# A nanobody against a Leptospira SCP-2 family protein

The starting design is a nanobody that lays its framework against a helix of the target, an SCP-2 sterol transfer family protein from Leptospira, while its CDR loops follow a neighboring strand. All structures and binding effects here come from computation, not experiment.

Target: MEADNMINSTILECLTLFQEKVNENPRMKTLLKNWNPIILVESNDLNDKYFLTIKDTRIVDIQNNYSEDINHLIHLRANSENIVSVFSGKLNPANAFLNGTLEVFAQEKDQIKLDAISLVLWGI

Starting nanobody: EVQLVESGGGVVQPGGSLRLSCVASRIDFSSYQFAWYRQTPGNQRDWLATITSQDLTVYADSVKGRFTVSRDNAKNTVYLQMNSLRPEDTALYYCRDTNLGYWGQGTLVTVSS

Predicted starting complex, target first:
């Protein structure tokens, strides 16, 4: 545990920068209003799992431990390179979903919200 | 209602060390993520480090290997250990509770020869 606090994982670092970008953007107060999912980001090549907690128009925590009884789960799965590209704004998430490079297990309304977040942050 | 109070700032010489503290009140501290930022006059706040509720840590490239973030849930306190300080580290340092987004008042660090 303590040995890892001096070495960032590539996915965790990317998600933390994404978190900062979301949390600093004032348009998120409207976009994320009353939307409180847990987003599971899973790398299928590294077998890493990260849970993003969205609450009160912010990403409030990033966890790597298994969480039970998630009422509103959105699950995103890809290899680590594509995860980093999506969450850094280099890969359009809707296109990645359509061509199979990003798996999205979510209701349609949640997918629309995820696409809107990408549009607001990066224009894609 | 939520209050974050930074302390531990001061004047040090280049190469010196300081330990900043951020004491949080009126929150469920152990469940919250915290981050450290700094700001120089005329510039936006720069993110430095994050510690999650599960003690995962992430650092900005500018401070990797020199700064260490930690937390003590029993004391509702987040720490920033700053080593090998440089003049460009001179700034007002803030902690932030990521859950509710509150900022502290900041603590000034001056690194000067």
């Amino acid at each position: 545990m303590e040995a890892d606090n001096m070495i960032n994982s590539t996915i965790l670092e990317c998600l933390t920068l994404f978190q900062e970008k979301v949390n600093e953007n004032p348009r998120m107060k409207t976009l994320l209003k009353n939307w409180n999912p847990i987003i599971l980001v899973e790398s299928n090549d590294l077998n890493d799992k990260y849970f993003l907690t969205i609450k009160d128009t912010r990403i409030v925590d990033i966890q790597n431990n298994y969480s039970e009884d998630i009422n509103h789960l959105i699950h995103l799965r890809a290899n680590s390179e594509n995860i980093v590209s999506v969450f850094s704004g280099k890969l359009n998430p809707a296109n990645a979903f359509l061509n199979g490079t990003l798996e999205v297990f979510a209701q349609e309304k949640d997918q629309i919200k995820l696409d809107a977040i990408s549009l607001v942050l990066w224009g894609i | 209602e939520v209050q974050l109070v930074e302390s531990g700032g001061g004047v040090v010489q280049p190469g010196g060390s300081l330990r900043l503290s951020c004491v949080a009140s009126r929150i469920d501290f152990s469940s919250y993520q915290f981050a450290w930022y700094r700001q120089t006059p005329g510039n936006q706040r720069d993110w430095l480090a994050t510690i999650t509720s599960q003690d995962l840590t992430v650092y900005a490239d500018s401070v990797k290997g020199r700064f260490t973030v930690s937390r003590d849930n029993a004391k509702n306190t987040v720490y920033l250990q700053m080593n090998s300080l440089r003049p460009e580290d001179t700034a007002l340092y803030y902690c932030r509770d990521t859950n509710l987004g509150y900022w502290g008042q900041g603590t000034l660090v001056t690194v000067s020869s």

Numbering runs sequentially along each chain. The binder's Tyr37, Trp47, Thr50 and Val58 cover the target's helix from Leu12 to Glu20, and its Gln33, Thr52 and Ser53 meet the target's strand at Asp61 and Ile62. Each step alters the reference, meaning the best design so far, and every substitution is in the binder.

## CDR3 and the helix face

Thr98 in CDR3 hydrogen-bonds through its backbone to the target's Arg58. True or false: with Thr98 to Gln, the binder no longer binds as well as the reference?

False; it is predicted to bind better, and the substitution stays. Gln98 keeps that bond and adds one to the target's Glu20, probably thanks to its longer reach. The binder's Gln33 loses its bond to the target's Ile62 backbone.

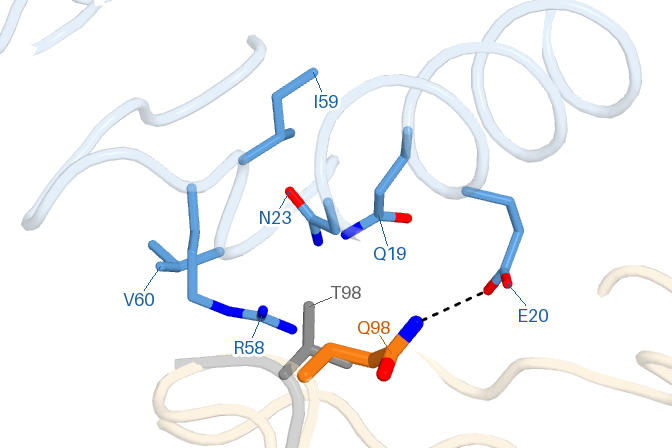
Thr98 to Gln, with the old side chain gray, the new one orange, and target residues including Glu20 and Arg58 blue. Here and below, any dashes link polar atoms that lie close in one sampled model; a bond that most other predictions lack is treated as absent in the text.

Val58 in CDR2 rests on the target's Leu12, Glu13 and Thr16, while Leu100 in CDR3 grazes the target's Arg58. What is the effect of Val58 to Tyr with Leu100 to Ser?

Negative, and strongly so in the prediction, which finds no reliable pose. A ring may crowd the helix, though neither substitution is tested alone.

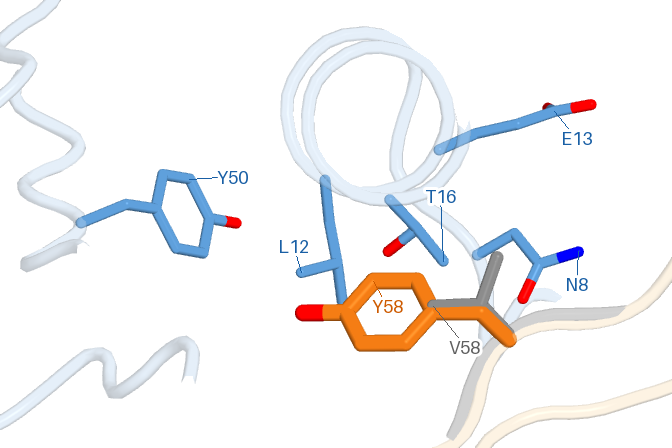
Val58 to Tyr, overlaid on the reference pose near the target's Leu12, Glu13 and Thr16.

Asn99 in CDR3 leans on the target's Val60. Is Asn99 to Ser bad news for binding?

Yes, predicted binding suffers badly. Ser99 keeps that contact and adds hydrogen bonds to the target's Arg58 and Val60, but the binder's Tyr37 and Trp47 lose some helix packing. In this setting, that loss may outweigh the gains.

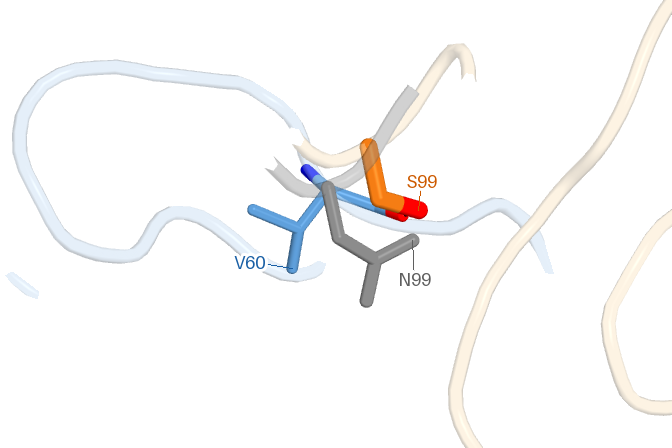
Asn99 to Ser beside the target's Val60.

## CDR1 and CDR2 along the strand

Ser31 in CDR1 brushes the target's Asp61, Thr52 in CDR2 sits against its Ile62, and Leu100 skims its Arg58. Do Ser31 to His, Thr52 to Val and Leu100 to Ser weaken or strengthen binding?

They weaken predicted binding sharply, leaving no dependable pose. Valine resembles threonine without the hydroxyl, but the cause could lie with any of the three.

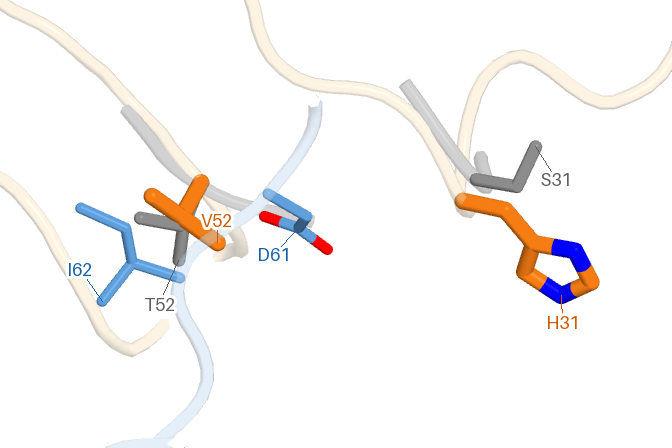
Thr52 to Val and Ser31 to His, overlaid on the reference pose by the target's Asp61 and Ile62.

Gln33 in CDR1 hydrogen-bonds to the target's Gln19, and Val58 lies on the helix. True or false: with Gln33 to Tyr and Val58 to Ile, the binder falls behind the reference?

True, it is expected to bind far less well, and its placement is uncertain. Both side chains grow, perhaps beyond the space available.

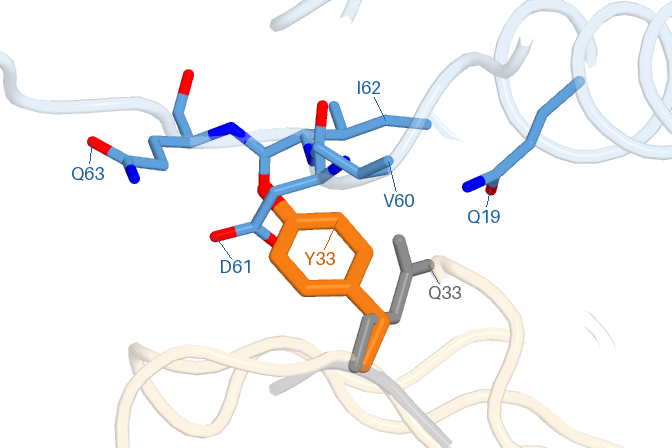
Gln33 to Tyr, overlaid on the reference pose near the target's Gln19 and Ile62.

Ser31 only just reaches the target's Asp61, and Thr52 packs against its Ile62. What do Ser31 to Gly and Thr52 to Ser do for binding?

Harm, and the computed loss is large. Ser52 trades packing for a hydrogen bond to the target's Ile62 backbone, which the binder's Gln33 also regains, while its Arg96 loses a salt bridge to the target's Glu24. Threonine's methyl may matter, or glycine may loosen CDR1.

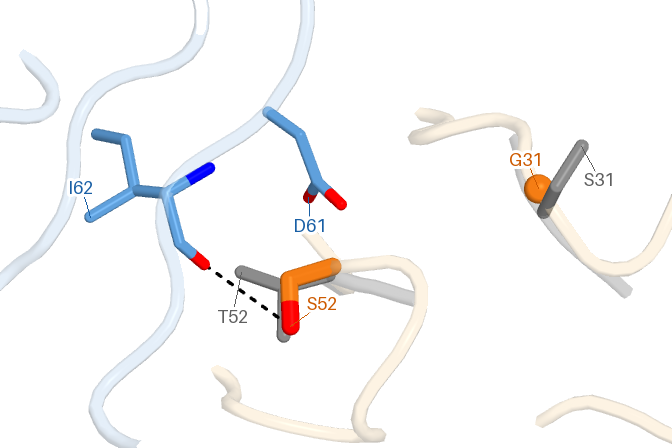
Thr52 to Ser and Ser31 to Gly beside the target's Asp61 and Ile62.

In CDR2, Ser53 bonds to the target's Asp61 and Leu56 nestles against its Leu12, Gln63 and Asn64. Gln98 bonds to the target's Glu20 and Arg58. Are Ser53 to Val, Leu56 to Phe and Gln98 to Leu bad news?

Yes, predicted binding drops steeply, with no convincing pose. Valine and leucine side chains cannot hydrogen-bond, a plausible cost opposite two acidic residues.

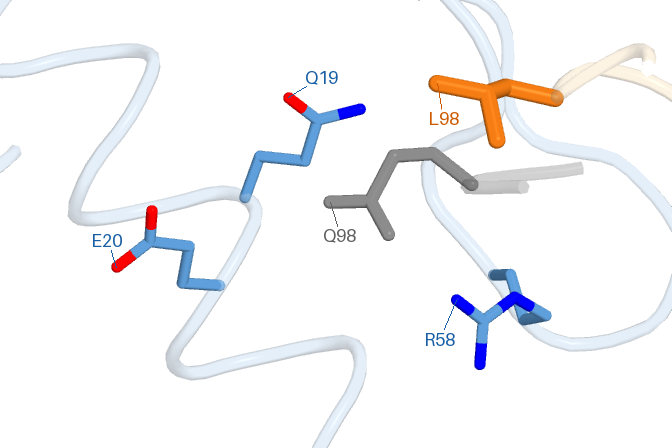
Gln98 to Leu near the target's Gln19, Glu20 and Arg58.

Gln54 in CDR2 bonds to the target's Gln63 and the backbone of Asn64 and Asn65. Ser31 lightly touches the target's Asp61, and Asp97 in CDR3 its Arg58. Do Ser31 to Glu, Gln54 to Leu and Asp97 to Glu strengthen binding or weaken it?

They weaken modelled binding greatly, and no clear pose emerges. Losing the amide at 54 and bringing an acid near the target's Asp61 could both contribute.

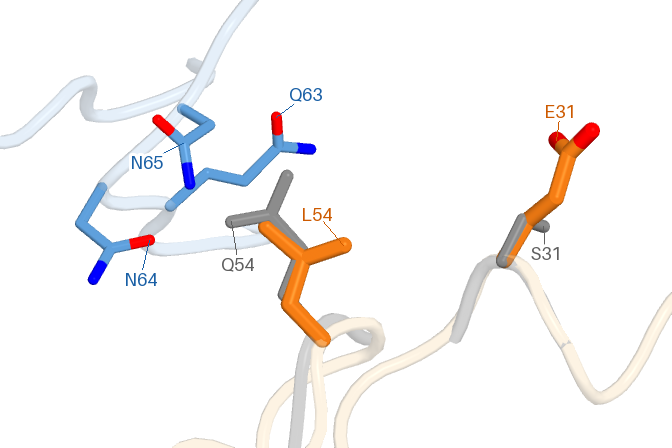
Gln54 to Leu and Ser31 to Glu, overlaid on the reference pose with the target's Gln63, Asn64 and Asn65.

Ser53 holds the target's Asp61 by side chain and backbone. Arg96 in CDR3 pairs with the target's Glu24 but sits near its like-charged Arg58. True or false: Ser53 to Arg with Arg96 to Gln binds less well than the reference?

True, by a wide predicted margin, and without a trustworthy pose. Arginine may be too long for serine's place, and glutamine gives up the salt bridge.

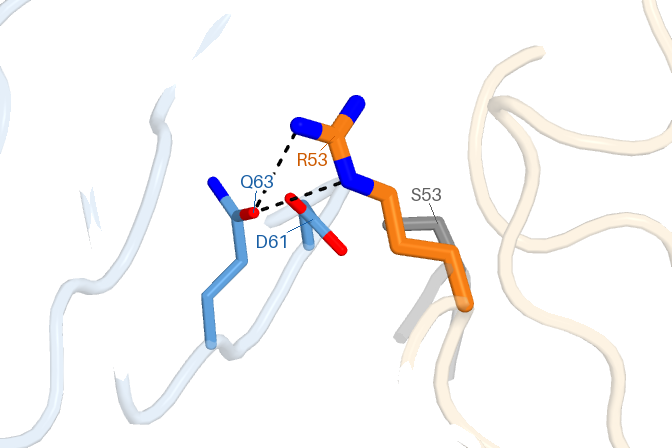
Ser53 to Arg near the target's Asp61 and Gln63.

## The edges of the interface

Tyr32 in CDR1 has no steady contact with the target. What is the effect of Tyr32 to His?

Negative: predicted binding falls. His32 makes no steady contact either, so the contacts do not explain the result.

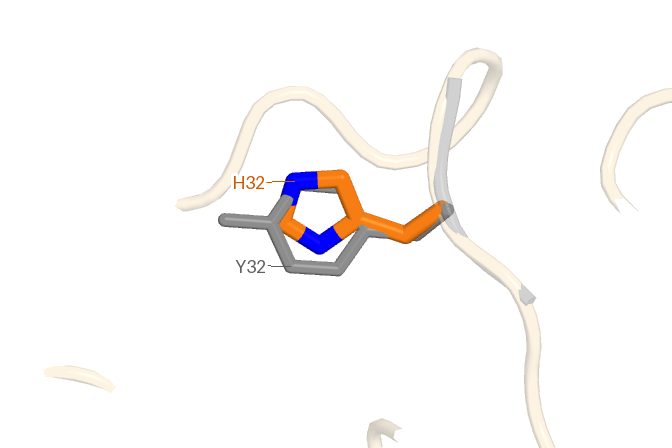
Tyr32 to His, with no target residue close enough to draw.

Gln54 bonds along the target's Gln63 to Asn65, Asn99 rests on its Val60, and Gly101 in CDR3 grazes its Arg58. Are Gln54 to Asn, Asn99 to Ser and Gly101 to Pro bad news?

No, good news: predicted binding rises, and all three join the reference. Asn54 bonds to the target's Asn64, Ser99 stays on its Val60, and Pro101 still grazes its Arg58. The binder's Gln33 and Leu100 gain bonds to the target's Ile62 and Arg58, respectively. Ser99 fared poorly alone, so its effect seems to depend on context; proline may steady the loop.

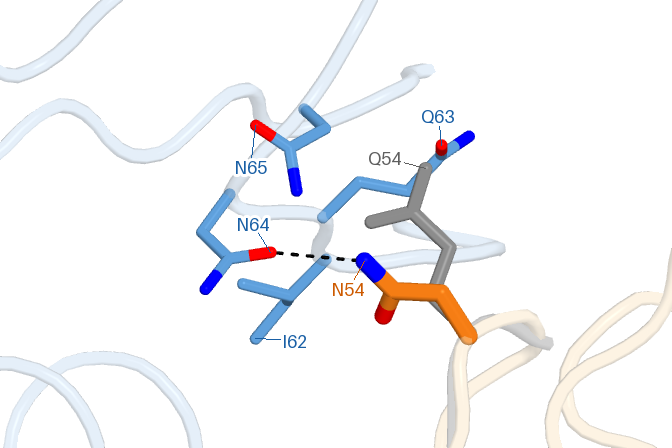
Gln54 to Asn beside the target's Gln63, Asn64 and Asn65.

Asn54 bonds to the target's Asn64, Ser99 touches its Val60, and Leu100's backbone bonds to its Arg58. Do Asn54 to Asp, Ser99 to Val and Leu100 to Phe weaken or strengthen binding?

They weaken it markedly in the prediction. Asp54 still reaches the target's Asn64, Val99 stays on its Val60, and the binder's Gln98 even gains contacts, but Phe100 has no steady partner. That loss or the added charge may be responsible.

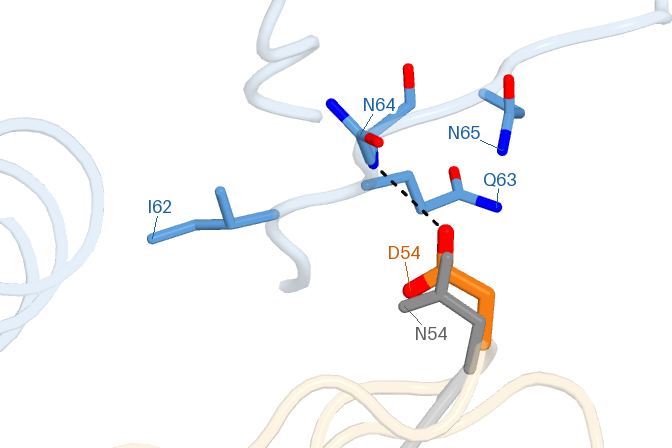
Asn54 to Asp beside the target's Gln63 and Asn64.

Tyr32 lacks a steady target partner, and Tyr59 in CDR2 skims the target's Asn8 and Glu13. True or false: with Tyr32 to His and Tyr59 to Leu, the binder trails the reference?

False; it is predicted to bind better, and both are kept. Neither new residue contacts the target steadily. The binder's Gln98 gains packing against the target's Val60, while Leu100 loses its backbone bond. His32 hurt in an earlier background, and the contacts leave this reversal unexplained.

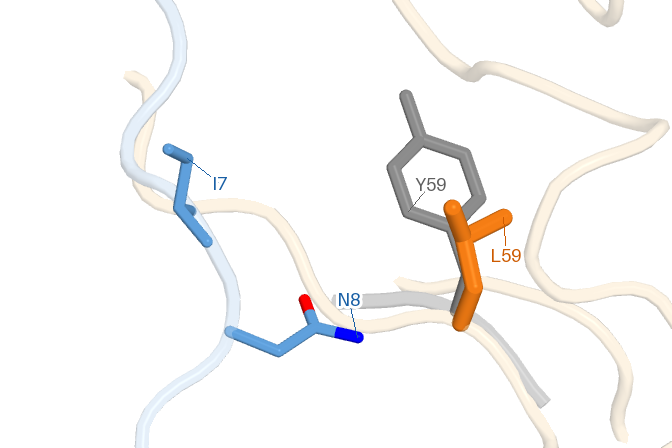
Tyr59 to Leu near the target's Ile7 and Asn8.

## Around the tip of CDR2

Leu56 fits against the target's Leu12, Tyr50, Gln63 and Asn64, Val58 covers the helix, and Gln98 spans the target's Glu20, Arg58 and Val60. What is the effect of Leu56 to Tyr, Val58 to Tyr and Gln98 to Leu?

Negative, heavily so by computation, with no settled pose. The rings may overfill snug sites, and leucine cannot keep glutamine's side-chain bond.

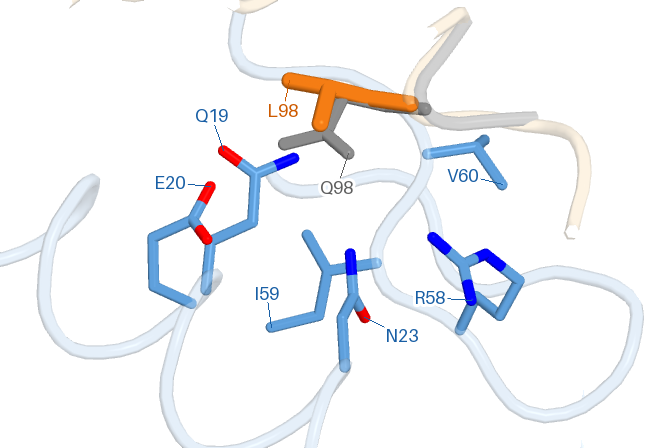
Gln98 to Leu, overlaid on the reference pose near the target's Glu20, Arg58 and Val60.

Leu56 packs between the target's Leu12 and Asn64, its neighbor Thr57 brushes the target's Met6 to Asn8 and Leu12, and Ser31 grazes its Asp61. Are Ser31 to Asn, Leu56 to Ala and Thr57 to Gln bad news?

Yes, expected binding suffers severely. Ala56 hardly reaches the target's Leu12, and Asn31 and Gln57 find no steady partners. The pose shifts, costing the binder's Gln33, Thr52 and Ser53 contacts along the strand. Leucine's bulk probably helps anchor the loop.

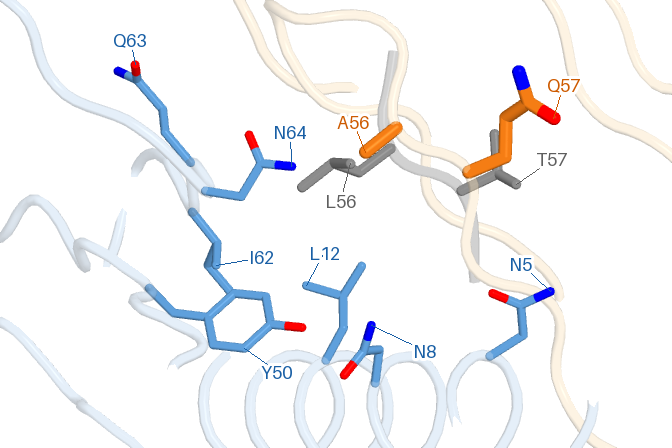
Leu56 to Ala and Thr57 to Gln near the target's Asn8, Leu12, Tyr50 and Gln63.

Asn54 lies against the target's Gln63 and bonds to its Asn64. Does Asn54 to Arg weaken or strengthen binding?

It weakens predicted binding drastically, leaving the pose in doubt. A long, charged side chain seems ill suited to a spot that accommodates neutral amides.

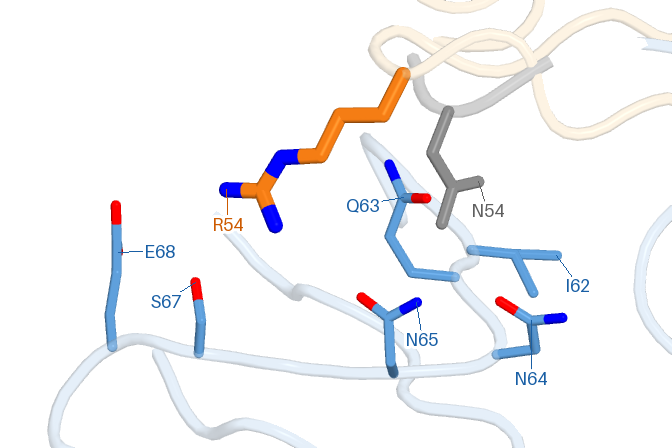
Asn54 to Arg near the target's Gln63, Asn64 and Glu68.

Asn54 and Leu56 both meet the target's Gln63 and Asn64, while Gln98 bonds to its Glu20. True or false: with Asn54 to Arg, Leu56 to Ile and Gln98 to Ser, the binder no longer matches the reference?

True, it is modelled to bind far less well, with no credible pose. Arg54 does this alone, so little can be inferred about the other two.

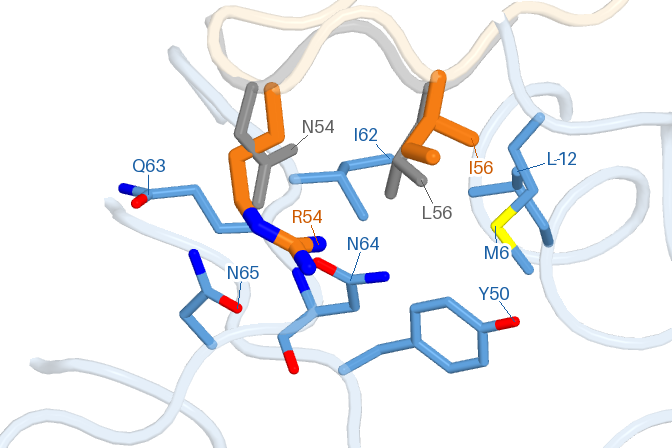
Leu56 to Ile and Asn54 to Arg, overlaid on the reference pose near the target's Leu12, Tyr50, Gln63 and Asn64.

## The whole interface

The best design carries His32, Asn54, Leu59, Gln98, Ser99 and Pro101. It has a confidently modelled interface and is predicted to bind far better than the start.

Final nanobody: EVQLVESGGGVVQPGGSLRLSCVASRIDFSSHQFAWYRQTPGNQRDWLATITSNDLTVLADSVKGRFTVSRDNAKNTVYLQMNSLRPEDTALYYCRDQSLPYWGQGTLVTVSS

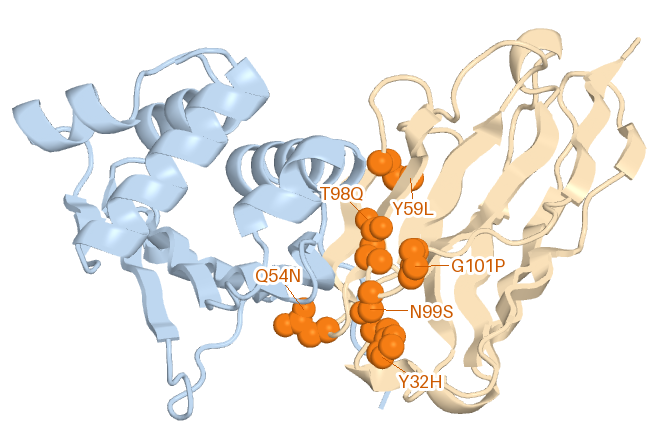
The final complex, with the target pale blue, the binder pale orange and the substituted side chains as orange spheres.

What does this target want from a binder? On its helix, the predictions favor packing from the binder's Tyr37, Trp47, Thr50 and a compact Val58, with Lys64 opposite the target's Glu13. Along its strand, they favor Gln33, Thr52 and a small hydrogen-bonding Ser53, followed by a neutral amide at 54 and leucine's bulk at 56. Glutamine at 98, the only substitution that helps on its own, links the target's helix and strand.

The predictions disfavor arginine at 54 and, less certainly because they come in combinations, rings at 33, 56 or 58, alanine at 56, and nonpolar side chains at 53, 54 or 98. Substitutions at 32 and 99 are best judged in context, and extra hydrogen bonds are no guarantee of better predicted binding when packing is lost.